Side-chain swaps in a minibinder against the CP-type G domain of Candida albicans Genetic interactor of prohibitins 3

The starting design was an 80-residue minibinder that laid helix 2, helix 4 and a loop against a largely helical face of its target, the CP-type G domain of mitochondrial Genetic interactor of prohibitins 3 from Candida albicans. Nothing was measured in the laboratory; every structure and effect was a computed prediction.

Target sequence: IPKLQQVLSTIPVDAPLVYVFSANDFPMGINKDIFQYRPPQQIYFVMTKSDILIPKTNVAFYNNFKKFLQNYMFKKFNVPRENVFIASGKDRWKMTDLYHFIPNYSYIIGDTNCGKSTLVKSLLINHHVKHWKYEALQQRPDEKQSSSASLKNKDFKKLDRLIDSFSSKNGPGTSHIPGFTRDVVPVDIDGIKELFDVPGFTTN

Starting binder sequence: MKTVEEVEKFSEKLLPDFKKNSVKIFEALMKLTSEQQEELAKKKGIDIDDYFPETRQDVAFILFFYYLRKWRKLMRRKNQ

Predicted starting complex, target first:
């Protein structure tokens, strides 16, 4: 498992970073060594696993908590308040807003257990569910159309294969972290926004 | 308003089901005055200045994270 510096060695110095960390590990879940290598203005922070703390139906609590976190990150690390976001990949919570939050061509980083892979997968699912549902209706025109139409278990397996097709493993833009077998993988969200999925690092 | 002890007992009672009770715990912490919140923080060994609080609500969030950490310790002990 690479350390933070090893992960950063493959990332252009000007590239936006999206630093994913778990609500479970706040405030200690941020490896502050990142600020030795990149200015705070270049880094976008996403707190994940927030479904433990914040009920999805309580918008006021979410907004107040996000404001608290934004102020903390600004005061502690000089991170712009607009560079801080809260989401949960498990229930695809806030994925549309997360899409708009994430800069184009950003590198998604985080500790190995922060929930980054779930977040990236959920972002892809959220974007493509509408398109995938349209294709399914072309094949089954007798089913009622609904924006919230439930996905069946076999449909999730099809979504996993679709998601893999948007991950360009071993294709153009793939890069290796020196001394490790895992790669930085380009992920095309929608032909407009692309991000780079970086292997998790360890703080040890 | 409630006493520090009453809010503390209420929060401890609700702690095992933190996912369900998180907002209830936060709301109980918000019933305390600034002075009571600081008293509770001091009792729990929390240096609130490390979090740069500006409002009573900020201190309530700091205390809320204390209960999150306590809940995590409880869950780790169950898994051992």
């Amino acid at each position: 498992i690479p350390k933070l510096q090893q992960v950063l060695s493959t990332i252009p110095v000007d590239a936006p970073l999206v630093y994913v960390f778990s609500a479970n590990d706040f405030p200690m879940g941020i490896n502050k060594d990142i600020f030795q290598y990149r200015p705070p203005q270049q880094i976008y922070f996403v707190m994940t696993k927030s479904d433990i703390l914040i009920p999805k139906t309580n918008v006021a609590f979410y907004n107040n908590f996000k404001k608290f976190l934004q102020n903390y990150m600004f005061k502690k690390f000089n991170v712009p308040r607009e560079n801080v976001f809260i989401a949960s990949g498990k229930d695809r919570w806030k994925m549309t807003d997360l899409y708009h939050f994430i800069p184009n061509y950003s590198y998604i980083i985080g500790d190995t257990n922060c929930g980054k892979s779930t977040l990236v997968k959920s972002l892809l699912i959220n974007h493509h569910v509408k398109h995938w549902k349209y294709e399914a209706l072309q094949q089954r025109p007798d089913e009622k159309q609904s924006s919230s139409a439930s996905l069946k278990n076999k449909d999730f397996k099809k979504l996993d294969r679709l998601i893999d097709s948007f991950s360009s493993k071993n294709g153009p833009g793939t890069s290796h972290i020196p001394g490790f077998t895992r790669d930085v993988v380009p992920v095309d969200i929608d032909g407009i926004k692309e991000l780079f999925d970086v292997p998790g690092f360890t703080t040890n | 308003m409630k006493t520090v002890e009453e809010v503390e007992k209420f929060s401890e009672k609700l702690l095992p089901d933190f996912k369900k009770n998180s907002v209830k715990i936060f709301e109980a912490l918000m019933k305390l005055t600034s002075e009571q919140q600081e008293e509770l923080a001091k009792k729990k060994g929390i240096d609130i200045d490390d979090y740069f609080p500006e409002t009573r609500q900020d201190v309530a969030f700091i205390l809320f994270f204390y209960y999150l950490r306590k809940w995590r310790k409880l869950m780790r002990r169950k898994n051992q």

Binder helix 4 set F61 and F65 into an aromatic patch formed by target F26, F61, F65 and F68, while binder R72 reached target N24 and D25. Helix 2 covered target I52, L53 and P55, and the loop met target P27, Y72, K75 and K76. Each round was built on the current lead, initially this design, and its swaps were carried forward only where stated.

Round 1 made K24P at a helix 2 position with no lasting target contact. Grafting it onto the current lead left the predicted grip unchanged. The proline also stayed clear of the target, which probably explained the tolerance, although binder R72 lost its polar bonds to target N24 and D25.

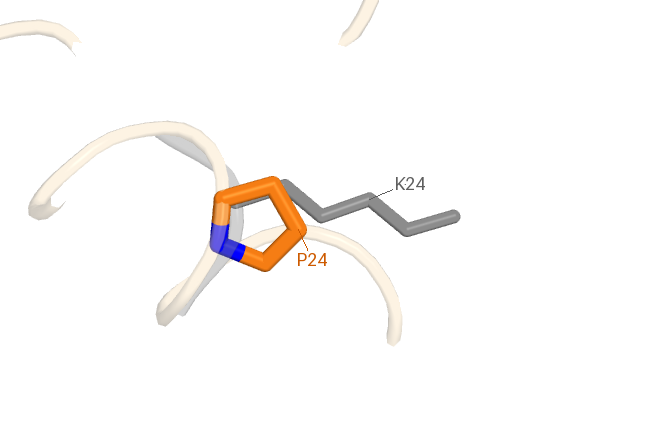
Binder K24P, with the old side chain gray and the new one orange; target residues, blue in close-ups, were too distant to draw. In every panel, a dashed line is a polar contact in that particular model; the description keeps to bonds found in a majority of the models.

Round 2 combined F61M+K70Q+W71Y. Binder F61 had rested against target F61, N64, F65 and F68, and binder W71 against target I52, while K70 had no partner. With these swaps, the binder was expected to bind just as tightly. Binder M61 lost target F61 and Y71 left the interface, but the flexible methionine may have covered enough of the aromatic patch.

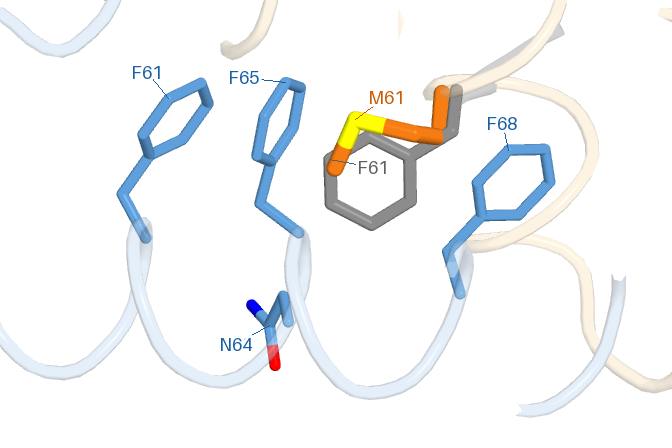
Binder F61M with target F61, N64, F65 and F68.

Round 3 made L68M in helix 4, where the leucine had touched target L53. In brief, the prediction was slightly better, and the variant became the current lead. Methionine kept that contact and added target N24, so its longer, unbranched chain may have offered a little extra reach.

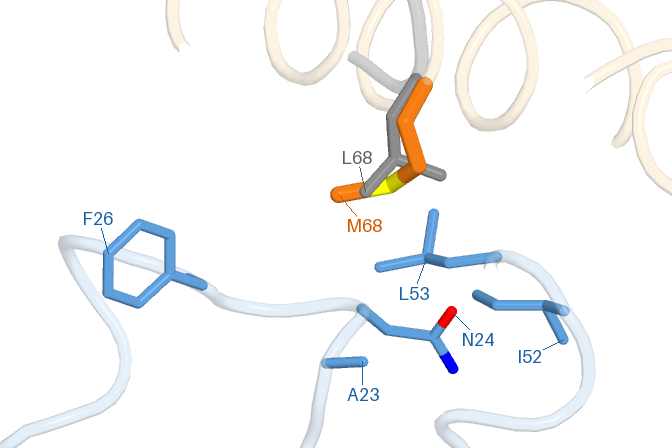
Binder L68M with target A23, N24, F26, I52 and L53.

Round 4 combined S22E+Y51M+Q57S. Binder S22 had hydrogen-bonded to the target L53 backbone, Y51 had lain against target P27 and Y72, and Q57 against target N64. Relative to the current lead, predicted affinity was lowered. Binder E22 and M51 kept their partners and added target I52 and F26, respectively, whereas S57 only grazed target N64. The shorter side chain or the missing tyrosine ring may have mattered, but neither was tested alone.

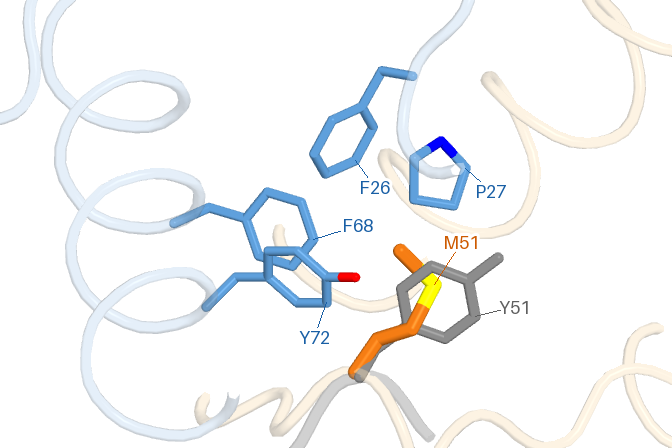
Binder Y51M with target F26, P27, F68 and Y72.

Round 5 made D58M, replacing a helix 4 aspartate that lay against target F68. Taken on its own, the swap appeared to disfavor modelled binding. Methionine kept target F68 and added target N71, while binder V23 lost target F61 and binder K19 lost a salt bridge to target D51. The larger side chain may have shifted the binder at the expense of helix 2.

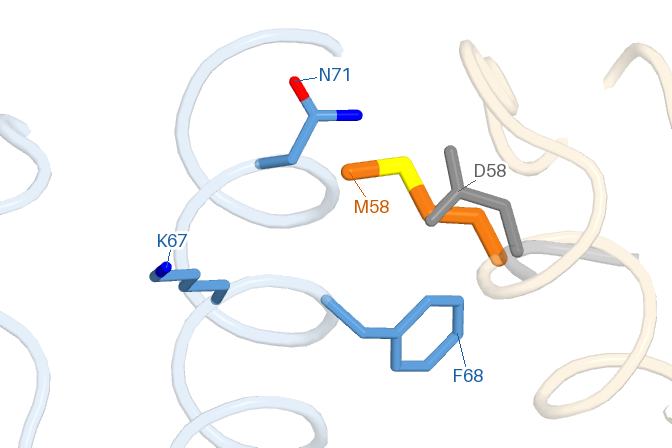
Binder D58M with target K67, F68 and N71.

Round 6 combined F52E+Q57M+M68K. Binder F52 had leaned on target K75 and K76, Q57 on target N64, and M68 on target N24 and L53. Adding these swaps to the current lead loosened its predicted grip. Binder M57 kept its partner, E52 made a backbone hydrogen bond to target K75, and K68 bonded to the backbone of target A23 and N24. These bonds may not have repaid the loss of a ring and the placing of a charge beside nonpolar target L53.

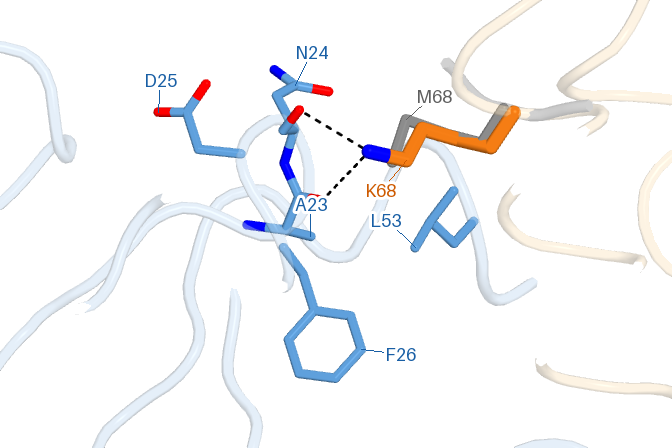
Binder M68K with target A23, N24, D25, F26 and L53.

Round 7 made M68I, replacing the methionine that spanned target N24 and L53. With this swap, the binder was expected to bind less tightly. Isoleucine touched only target L53, and binder F64 and F65 both lost that residue. Branching close to the backbone probably disturbed how helix 4 settled there.

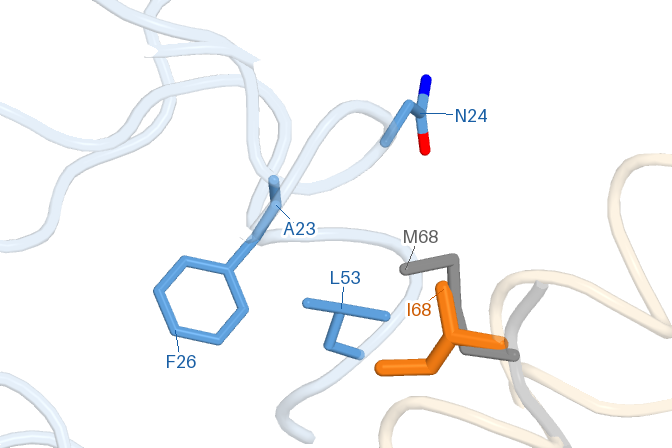
Binder M68I with target A23, N24, F26 and L53.

Round 8 made M68N at the same contact with target N24 and L53. In a word, the prediction was neutral. Asparagine stayed against target L53 and hydrogen-bonded to the target I52 backbone, perhaps offsetting contacts lost from helix 2. The position thus did not appear to require a hydrophobic residue.

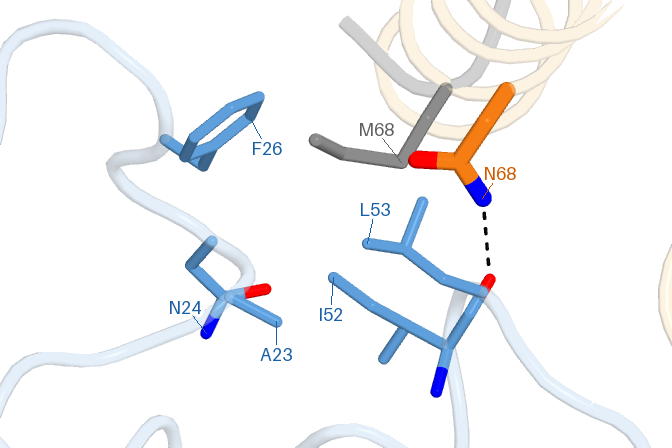
Binder M68N with target A23, N24, F26, I52 and L53.

Round 9 made K19I in helix 2. The lysine had touched target I52 and formed a salt bridge with target D51, though it also sat near the positive charge of target K90. Against the current lead, computed affinity was slightly lowered. Isoleucine kept only target I52, suggesting that the salt bridge was worth a little more than relief from the repulsion.

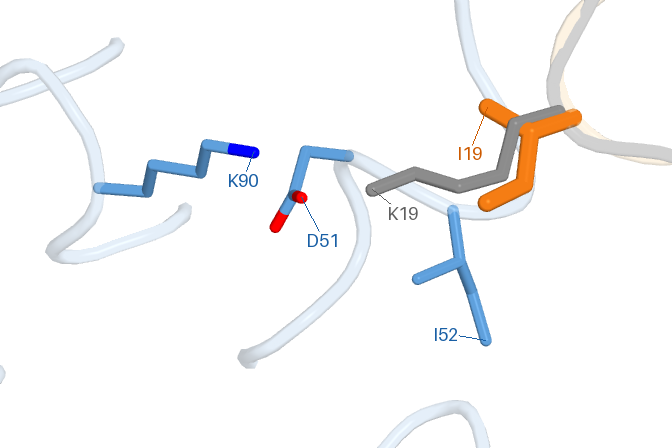
Binder K19I with target D51, I52 and K90.

Round 10 combined Q57S+F65W+R72H along helix 4. Binder Q57 had met target N64, binder F65 had nestled among target F26, L53, F65 and F68, and R72 had bonded to target N24 and D25. Taken together, the swaps appeared to disfavor modelled binding. Binder W65 hydrogen-bonded to the backbone of target A23 and F26 but lost target L53, S57 left the interface, and H72 touched target N24 without either polar bond. The tryptophan may have been too bulky, though any of these losses could have contributed.

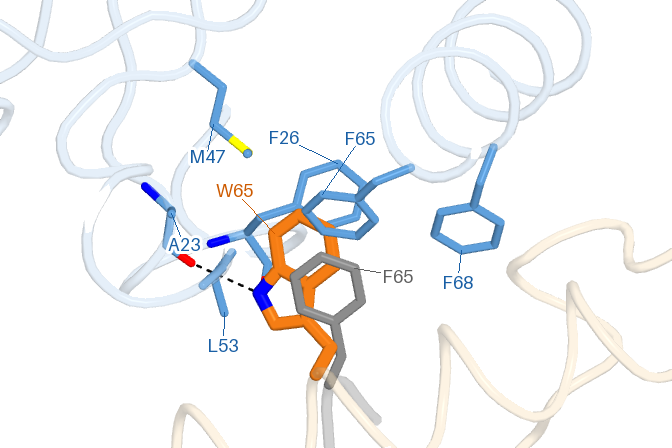
Binder F65W with target A23, F26, M47, L53, F65 and F68.

Round 11 made R72S, removing the arginine that hydrogen-bonded to the target N24 backbone and paired with target D25. Grafted onto the current lead, it left the predicted grip about the same. Serine only brushed target N24, but binder R76 took over the salt bridge, which probably cushioned the change.

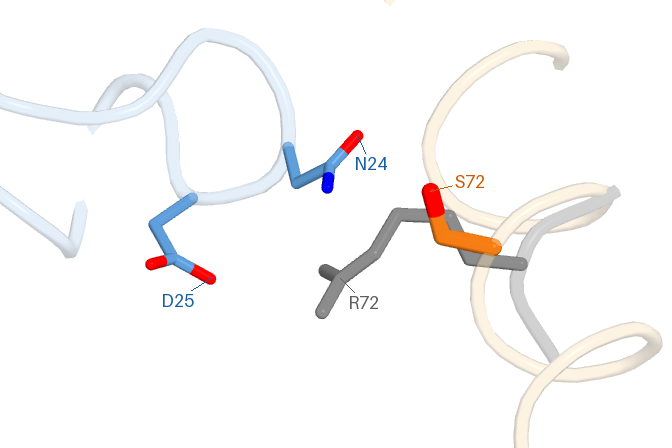
Binder R72S with target N24 and D25.

Round 12 combined V23N+D58V+F61T. Binder V23 had touched target P55 and F61, D58 had touched target F68, and binder F61 had spanned target F61, N64, F65 and F68. With these swaps, the binder was expected to bind far less tightly. Binder V58 kept its partner, but N23 lost target F61 and T61 lost target N64 and F68. Thinner cover of the aromatic patch was a likely cause, although each swap's share was unresolved.

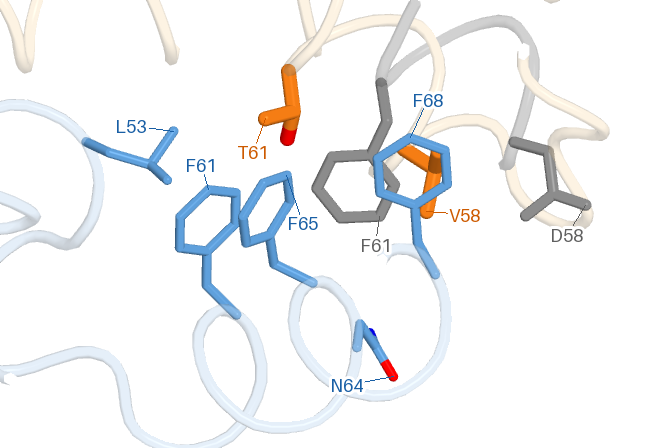
Binder F61T+D58V with target L53, F61, N64, F65 and F68.

Round 13 combined F10I+S22P+F64L. Binder F10, in helix 1, had no lasting target contact, S22 had bonded to the target L53 backbone, and F64 had touched target L53 and F61. Summed up in a word, the prediction was better, and all three swaps entered the current lead. Binder P22 traded the hydrogen bond for nonpolar contact with target L53 and P55, while L64 kept only target L53. The compact proline ring may have suited that surface, but no single swap could be credited.

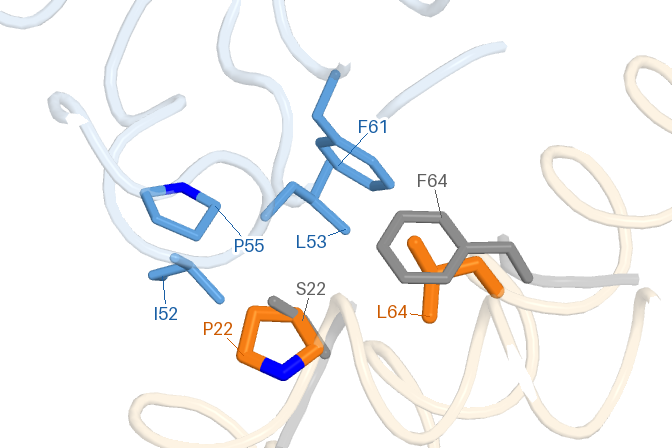
Binder S22P+F64L with target I52, L53, P55 and F61.

Round 14 combined F26H+F52V+I62V. Binder F26 had met target F61, F52 had engaged target N71, K75 and K76, and I62 had met target F68. Relative to the current lead, predicted affinity was neither raised nor lowered. Binder H26 and V62 kept their partners, and V52 lay against target Y72 and K75, suggesting that smaller side chains could serve at these positions.

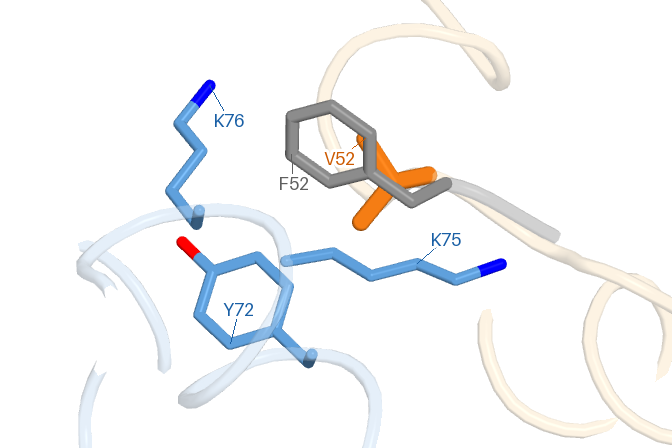
Binder F52V with target Y72, K75 and K76.

Round 15 combined P22I+I62F+R72N. Binder P22 had rested on target L53 and P55, I62 on target F68, and R72 on target N24. As a set, the swaps appeared to disfavor modelled binding strongly. Binder I22 exchanged target P55 for target F61, F62 added target Y72, and N72 hydrogen-bonded to target N24. Binder F18 and V23 lost target L53 and P55, respectively, so added bulk at position 22 or 62 may have displaced helix 2.

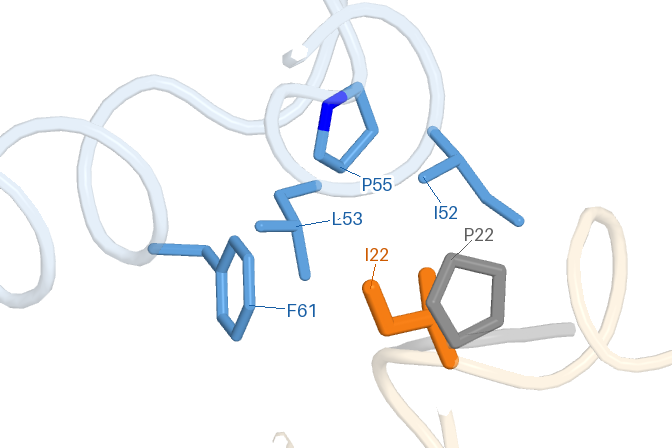
Binder P22I with target I52, L53, P55 and F61.

Round 16 made M68L, restoring the original residue where methionine by then touched target A23, N24, I52 and L53. Putting it into the current lead left the predicted grip essentially unchanged. Leucine retained only target I52 and L53, which suggested that methionine's extra reach was a small advantage that depended on the surrounding residues.

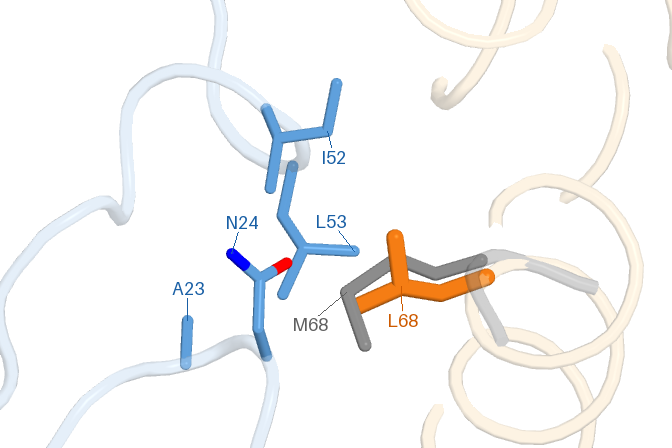
Binder M68L with target A23, N24, I52 and L53.

Round 17 combined E54W+W71N+R72L. Binder E54 had formed a salt bridge with target K75, W71 had covered target I52, and R72 had touched target N24. With these swaps, the binder was expected to bind much less tightly. Binder W54 lay against target Y72 and K75, N71 scarcely reached target I52, and L72 met target N24 and I52. Binder Y51 also lost target F26 and P27, so a rearranged loop may have contributed, though the contacts singled out no swap.

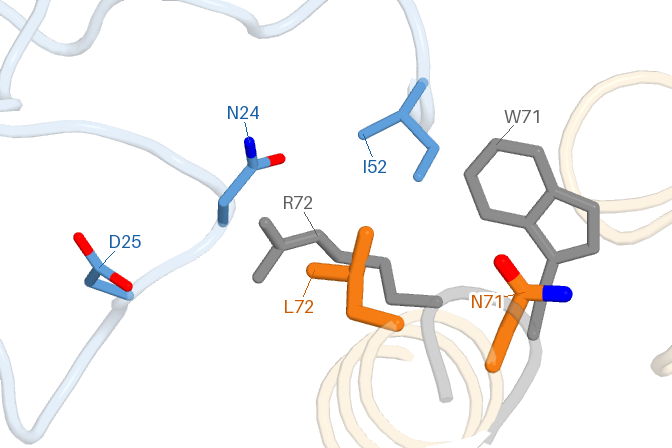
Binder R72L+W71N with target N24, D25 and I52.

Round 18 made F65L in helix 4, where the phenylalanine then touched target F26, L53 and F65. On its own, the swap appeared to favor modelled binding slightly, and it joined the current lead. Leucine kept those partners and added target F68, which binder Y51 also reached. A smaller nonpolar side chain may have fitted more easily among the target's rings.

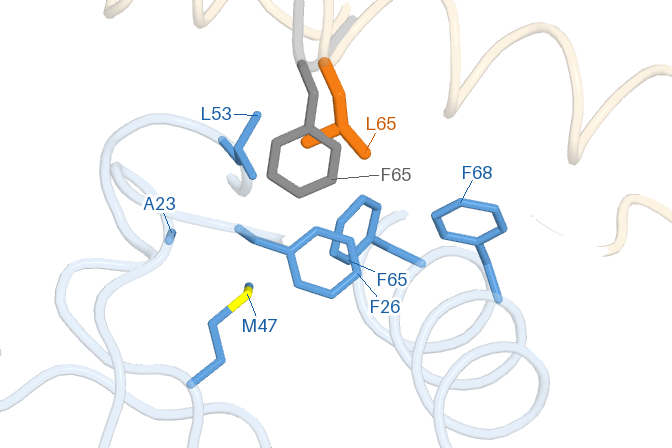
Binder F65L with target A23, F26, M47, L53, F65 and F68.

The best design of the series carried F10I+S22P+F64L+F65L+L68M. It was predicted to bind far better than the starting design, and its interface was modelled with confidence.

Final binder sequence: MKTVEEVEKISEKLLPDFKKNPVKIFEALMKLTSEQQEELAKKKGIDIDDYFPETRQDVAFILLLYYMRKWRKLMRRKNQ

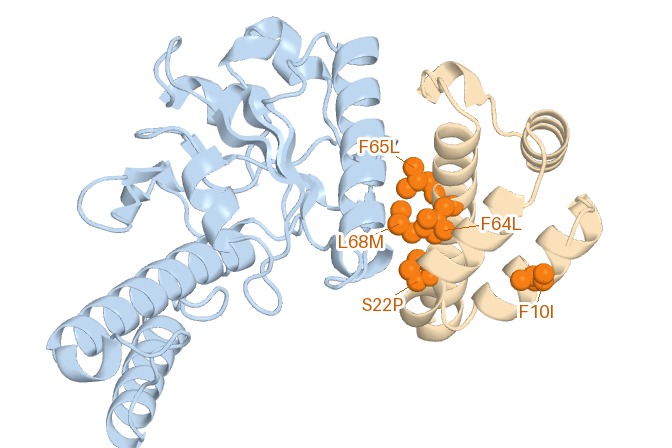
The whole final complex, with the target pale blue, the binder pale orange and side chains differing from the start as orange spheres.

Overall, the predictions favored well-fitted nonpolar cover of the target's aromatic patch and of target I52, L53 and P55. On binder helix 4, that meant a large hydrophobic residue at 61, a moderate one at 62, leucine at 64 and 65, and methionine at 68, where leucine and asparagine were tolerated. On helix 2, they favored F18, K19, P22 and V23, although P22 and L64 were supported only as part of a group. Binder Y51 and F52 tied the loop to the region around target Y72, while binder positions 26, 52 and 72 accepted some smaller residues.

The predictions argued against isoleucine at binder position 68, methionine in place of D58 and, mildly, isoleucine in place of K19. Combined swaps also cautioned against small polar residues at binder positions 23 and 61, and against extra bulk at 22, 54, 62 and 65. New contacts or hydrogen bonds were not enough by themselves; the favored designs kept both helices seated around target L53 and the aromatic patch covered.